Student: The target is an isochorismatase-family hydrolase from the Bacteroidota/Chlorobiota group: MITPKETLLLVIDIQEKLAPAVFQSDRVIKNTGKLIRACKLLGVPVVHTEQYPKGLGRTVDELGVLIGDDLPFEKLSFSCCGNEEFMKRLRVLGCNDILVVGMETHVCVYQTCVELLEFGYNVHLVTDGVSSRTEENRALGIRCIERAGAVPTSTEMAMFELLRVAEGDTFKAISKIVKED

The starting design is a 93-residue minibinder: MSSSSSDESRNPKLYREVNKLRREFLREIDKTHPEVYPLVREVSTLEEYERYLKENGIDEEPELVPLLAEFLELIDEGKLEELLEKLKEVKER

Structure prediction before any mutation:
């Protein structure tokens, strides 16, 4: 099971000009927002990326305000692992497990997950936090990521797995996030 | 062509071994110096690291402070083979 001390949340390319073209992007953004808030409550680092922001815009405002002051890692490679500063960040953190959300499932998310697995991370694909322009490419991307060795999960599964116990103020805060529409 | 630091940082076998030992080191810090462990999640530069230690009264660890600083520097420079050797030395105590 994942733990707050060894887990990282990776938010891939949820950007202003990309999101409108993505199947169920409102669901992806909402679920990602819940995960960011839960991760901050639990002390789980949040890292985010932007593909070619000059053309695709910045991370959507709803998520940008939740992430706060941390700058994105900007990239032209599809895999996040093509950004050297991103790889340095991972080494500094020394995490074991990476929760992955973002777009597009069959492109940047897929190529990133494959490379993270090759580098020896346990990759947890948040299936209700990823999508692609088409439902078909989303489904294909999820299958390929799982076959590469990633473990499928969901927003709610990840939040409760990090939390572990149903008591105290942290449980009340996480439970409130889970119940939000 | 001179096997740059980028080539080292992209070697999956080397990366996996470095990351494994780095995690073991951080778990040991959490056990022995739990007040220091959170800063690893929050700081990315030597200056931030030293400031955090002083503000929290941890700058009294004369061996640990320089060691963590050396790891941050090796990571920033992408010297993974050297980082691996240093991590192995620390593990042996």
């Amino acid at each position: 099971m994942i733990t707050p001390k060894e887990t990282l949340l990776l938010v891939i390319d949820i950007q202003e000009k990309l999101a409108p073209a993505v199947f169920q992007s409102d669901r992806v953004i909402k679920n990602t927002g819940k995960l960011i808030r839960a991760c901050k409550l639990l002390g789980v680092p949040v890292v985010h990326t932007e593909q070619y922001p000059k053309g695709l815009g910045r991370t959507v405002d709803e998520l940008g305000v939740l992430i706060g002051d941390d700058l994105p890692f900007e990239k032209l490679s599809f895999s996040c692992c093509g950004n050297e500063e991103f790889m340095k960040r991972l080494r500094v953190l020394g995490c074991n497990d990476i929760l992955v959300v973002g777009m597009e499932t069959h492109v940047c998310v897929y190529q990133t997950c494959v490379e993270l697995l090759e580098f020896g991370y346990n990759v947890h694909l948040v299936t209700d936090g990823v999508s692609s322009r088409t439902e078909e490419n989303r489904a294909l991307g999820i299958r390929c990521i799982e076959r590469a060795g990633a473990v499928p999960t969901s927003t709610e599964m990840a939040m409760f797995e990090l939390l572990r116990v149903a008591e105290g103020d942290t449980f009340k805060a996480i439970s409130k996030i889970v119940k939000e529409d | 062509m001179s096997s740059s630091s980028s080539d080292e940082s992209r070697n999956p076998k080397l990366y996996r071994e470095v990351n494994k030992l780095r995690r073991e080191f951080l778990r040991e810090i959490d056990k022995t110096h739990p007040e220091v462990y959170p800063l690893v999640r929050e700081v990315s530069t030597l200056e931030e690291y030293e400031r955090y230690l002083k503000e929290n009264g941890i700058d009294e660890e004369p061996e640990l402070v320089p060691l963590l600083a050396e790891f941050l520097e090796l990571i920033d420079e992408g010297k993974l083979e050297e980082l691996l050797e240093k991590l192995k030395e620390v593990k042996e105590r």

Where do they meet?

Tutor: Mainly along the target's Glu84 to Asn96 and Glu118 to Tyr121, plus Lys5 and Glu6. The binder's second helix supplies much of the contact. All structures and binding effects here are predictions, not experimental findings.

Student: In the first trial, does Tyr15Asp with Asp30Gln do anything to binding?

Tutor: Yes, it greatly weakens predicted binding. Binder Tyr15 lay against target Met87, Arg91, Phe119 and Tyr121, while binder Asp30 formed a salt bridge with target Lys5. The variant cannot be placed reliably, so its contacts are unknown, but a small charged group probably suits that largely hydrophobic patch poorly.

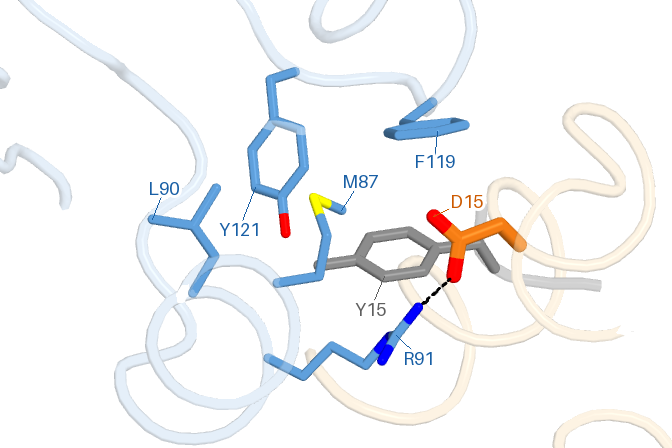
Tyr15Asp beside target Met87, Leu90, Arg91, Phe119 and Tyr121, with the old side chain gray, the new one orange and target residues blue. Throughout, dashed lines are the polar contacts of just the one model drawn; the text goes by what most predictions agree on, which may be fewer bonds.

Student: Give me a call on Tyr15Trp: keep, cut, or indifferent?

Tutor: Keep; modelled binding improves, making this the current lead. Tryptophan retains tyrosine's partners, including the hydrogen bond to target Tyr121, and also reaches target Leu90. The larger ring system probably fills the patch better.

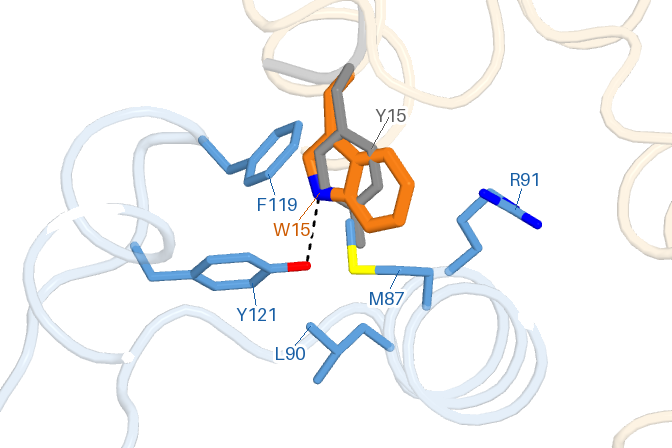
Tyr15Trp among target Met87, Leu90, Arg91, Phe119 and Tyr121.

Student: Does Ser9Leu with Arg22Tyr improve binding?

Tutor: Yes, it is predicted to, and both carry forward. Binder Ser9 only grazed target Arg91, whereas leucine rests against target Glu84 and Lys88. Binder Tyr22 keeps arginine's packing and backbone hydrogen bond with target Val92 and adds target Gly94. Either gain in packing could be responsible.

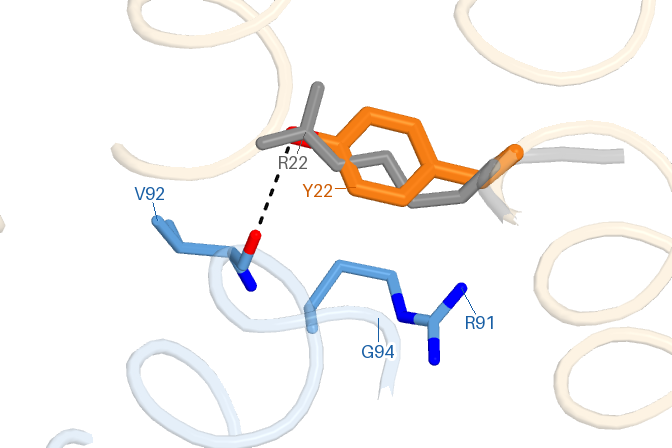
Arg22Tyr with target Arg91, Val92 and Gly94.

Student: Is the Leu72Val variant worse at binding than the current lead?

Tutor: Yes, it is predicted to be worse. In the current lead, Leu72 touches target Val92. Valine is apparently too short to hold that hydrophobic contact, so leucine stays.

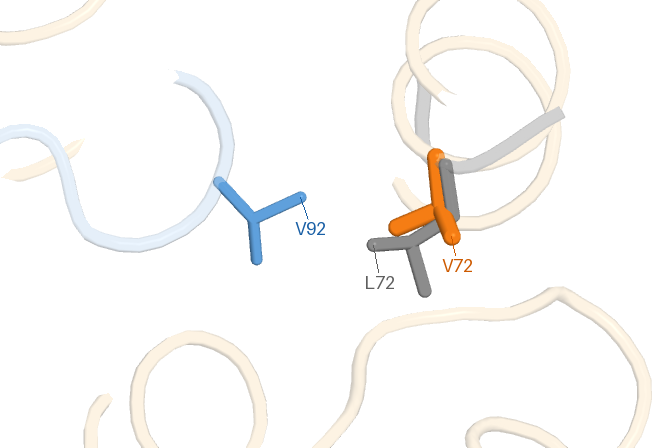
Leu72Val with target Val92.

Student: Do Val40Met and Ile75Trp together affect binding at all?

Tutor: Yes, computed binding weakens sharply. Binder Ile75 spanned target Lys88, Arg91 and Val92, but tryptophan keeps only Arg91. Binder position 40 moves from target Leu93 to Val92, and the binder's Leu9 loses its packing. The added bulk may shift the binder, though neither substitution can be blamed alone.

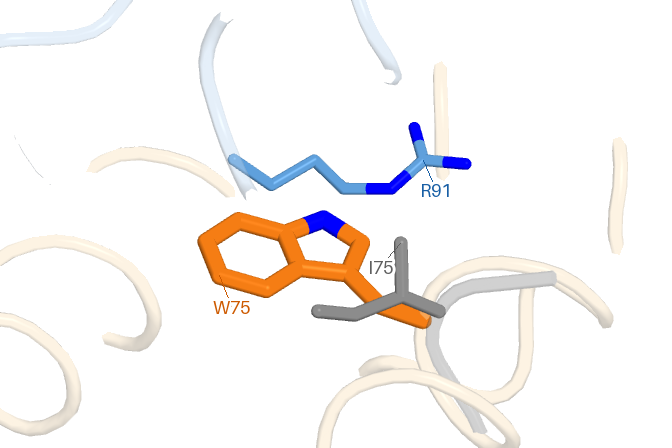
Ile75Trp near target Arg91, with the old binder laid onto the new pose.

Student: What about Val18Gln with Arg23Leu: keep or cut?

Tutor: Cut; predicted binding worsens. Binder Val18 sat against target Arg91, which glutamine hardly reaches. Binder Leu23 still meets target Gly94 and Asn96 but cannot replace arginine's salt bridge to target Glu6. Either loss could matter.

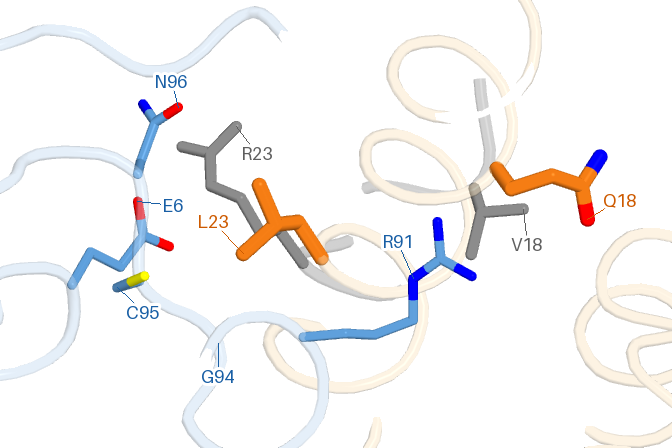
Arg23Leu and Val18Gln with target Glu6, Arg91, Gly94, Cys95 and Asn96.

Student: Does Arg16Phe with Ile75Glu improve binding?

Tutor: No, modelled binding is far worse. Binder Phe16 stays against target Phe119 and Gly120 but lacks arginine's hydrogen bond to the target's Glu118 backbone. Binder Glu75 gains a salt bridge to target Arg91 while losing target Val92. The new charge pair seemingly cannot offset the losses.

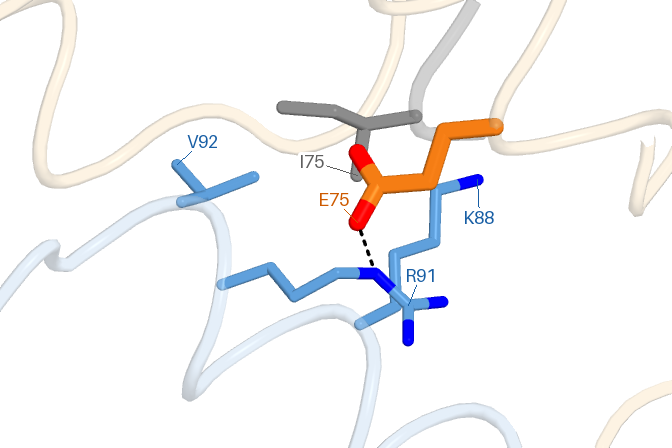
Ile75Glu with target Lys88, Arg91 and Val92.

Student: Is the variant with Leu9Lys and Leu72Ala worse than the current lead?

Tutor: Yes, much worse in the predictions. Binder Lys9 pairs with target Glu84 but brings a positive charge near target Lys88, where leucine simply packed against both. Binder Ala72 loses target Val92, as valine did. Repulsion and lost packing may both contribute.

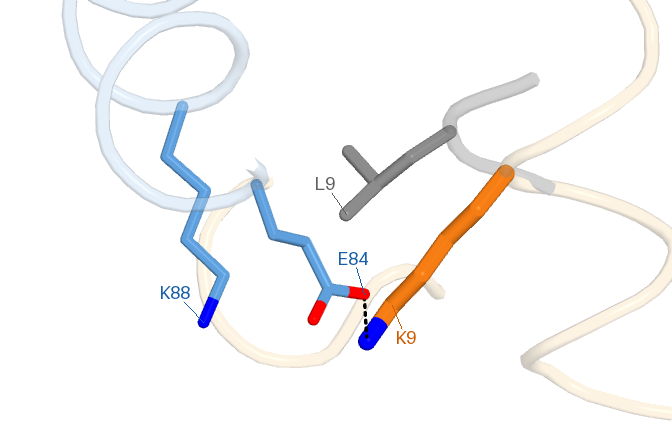
Leu9Lys with target Glu84 and Lys88.

Student: Does Val18Lys with Ile75Val do anything to binding?

Tutor: Yes, it is expected to weaken it greatly. Binder Lys18 only brushes target Arg91, which valine packed against, and binder Val75 holds none of isoleucine's contacts steadily. Both substitutions plausibly loosen the fit around that arginine.

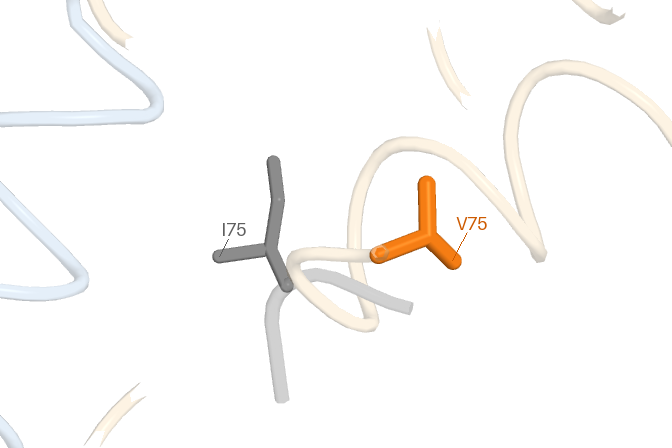
Ile75Val, with the old binder laid onto the new pose and no target residue close enough to draw.

Student: Your call on Tyr37Phe with Tyr52Lys?

Tutor: Keep both; predicted binding improves. Binder Phe37 still lies against target Lys5, giving up tyrosine's hydrogen bond to that residue's backbone. Binder position 52 has no stable target contact before or after. The contacts don't explain this gain.

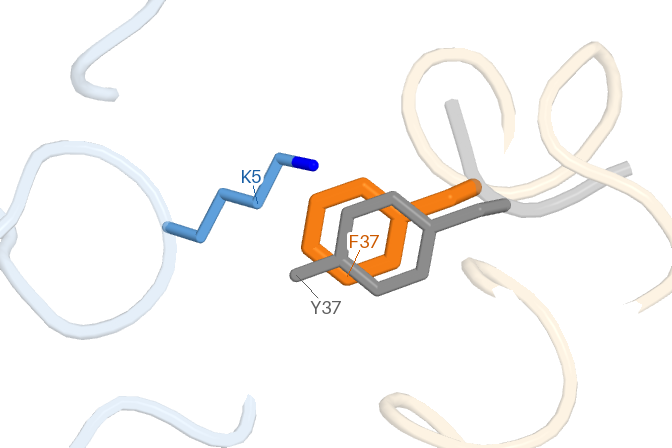
Tyr37Phe with target Lys5.

Student: Does Arg10Ala with Glu42Pro improve binding?

Tutor: No, computed binding becomes far worse. Binder Arg10 made a hydrogen bond to the target's Cys81 backbone and a salt bridge to target Glu115; alanine makes neither. Binder Glu42 only skimmed target Arg89, but proline could also distort the binder's third helix. This trial cannot separate the effects.

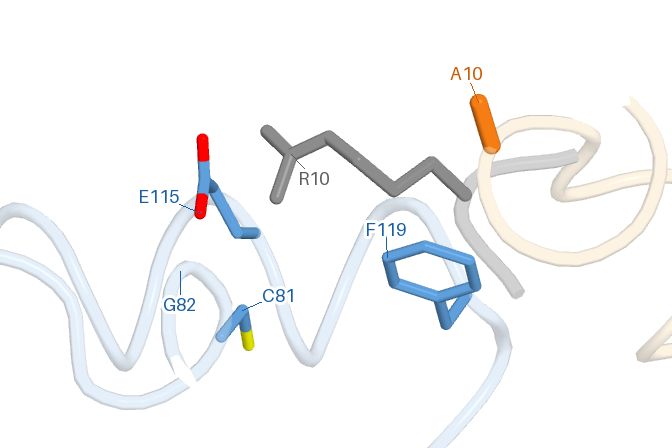
Arg10Ala with target Cys81, Gly82, Glu115 and Phe119.

Student: Is Arg41Ile with Leu72Phe worse than the current lead?

Tutor: No, predicted binding is about equivalent, and the current lead stays. Binder Ile41 loses arginine's hydrogen bonds to the backbone of target Pro4, Lys5 and Thr7, while retaining target Arg89 and Leu93. Binder Phe72 still reaches target Val92. Either those bonds are dispensable or the substitutions offset each other.

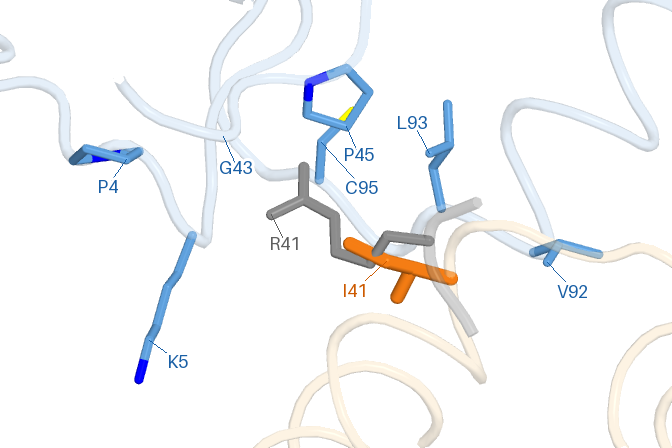
Arg41Ile with target Pro4, Lys5, Pro45 and Leu93 among the residues drawn.

Student: Do Ser44Gln and Asp76Ser change binding at all?

Tutor: Yes, modelled binding strengthens, and both join the current lead. Binder position 44 trades a hydrogen bond with target Arg89 for packing against it. Binder Ser76 keeps its backbone hydrogen bond to target Lys88 while removing a negative charge near target Glu85. Reduced repulsion is a plausible contributor.

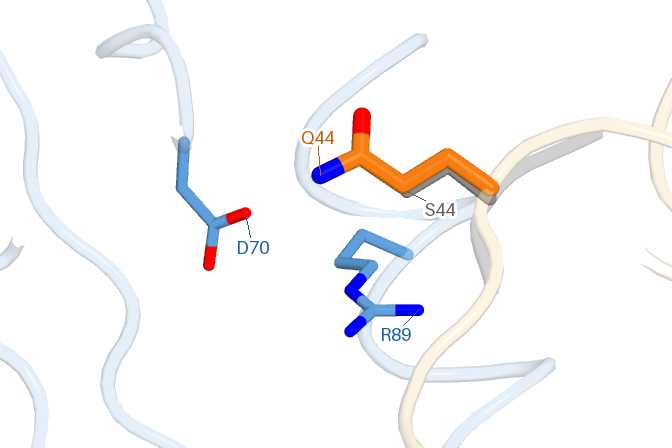
Ser44Gln with target Asp70 and Arg89.

Student: Keep, cut, or indifferent on Ser76Asp with Lys79Arg?

Tutor: Cut; binding is predicted to worsen. Aspartate restores the like charge near target Glu85, while binder position 79 has no lasting target contact either way. That supports the repulsion explanation without isolating it.

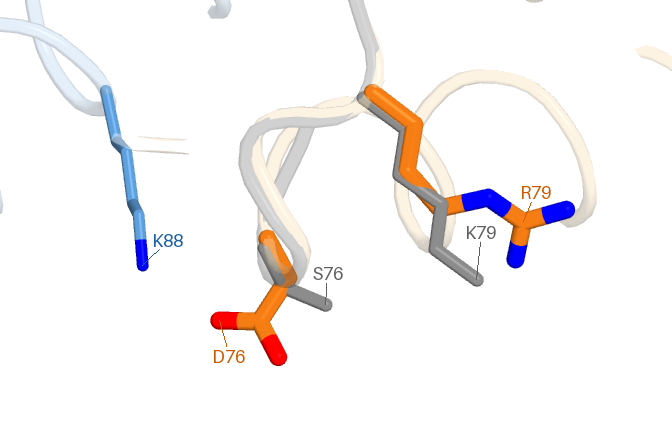
Ser76Asp and Lys79Arg with target Lys88.

Student: Does Phe37Glu with Arg41Tyr improve binding?

Tutor: No, it makes predicted binding much worse. Binder Glu37 replaces ring packing against target Lys5 with a salt bridge. Binder Tyr41 loses the hydrogen bonds to target Pro4, Lys5 and Thr7. The isoleucine variant lost those without a net penalty, so the missing ring at 37 or tyrosine's bulk may matter more.

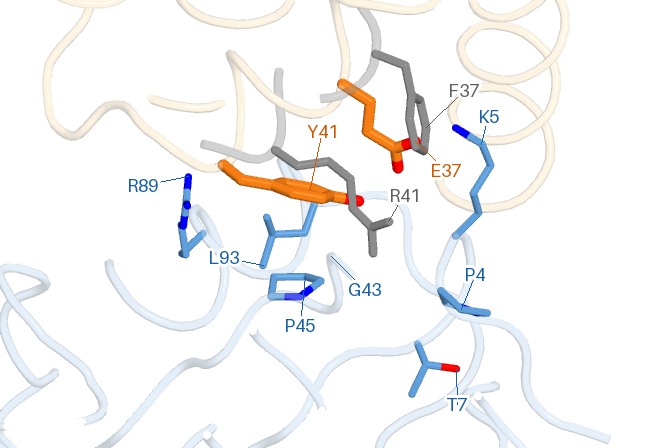
Arg41Tyr and Phe37Glu with target Pro4, Lys5, Thr7, Gly43, Pro45, Arg89 and Leu93.

Student: Which design is best overall?

Tutor: The one carrying Ser9Leu, Tyr15Trp, Arg22Tyr, Tyr37Phe, Ser44Gln, Tyr52Lys and Asp76Ser. Its interface is confidently modelled, and it is predicted to bind far better than the start: MSSSSSDELRNPKLWREVNKLYREFLREIDKTHPEVFPLVREVQTLEEYERKLKENGIDEEPELVPLLAEFLELISEGKLEELLEKLKEVKER

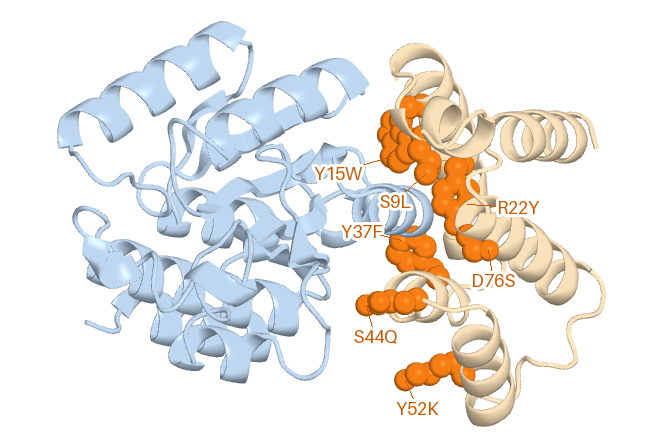
The final complex, with the target pale blue, the binder pale orange and side chains that differ from the start as orange spheres.

Student: So what does this target want from a binder?

Tutor: The predictions favor a large aromatic at binder position 15, facing the target's Met87, Leu90, Phe119 and Tyr121, and a hydrophobic side chain at 72 long enough to reach target Val92. Single substitutions support both.

The rest comes from paired substitutions and is less certain. The binder's Leu9, Val18, Tyr22 and Ile75 provide fitted packing from target Glu84 to Gly94, and its Phe37 lays a ring against target Lys5. Arginines at binder positions 10, 16 and 23 supply hydrogen bonds to the target backbone or salt bridges, while a neutral residue appears to suit 76.

The predictions argue against shortening Leu72, resizing Ile75, putting an acid near target Glu85, or trading packing at binder positions 9, 37 and 75 for charge, even when a salt bridge forms.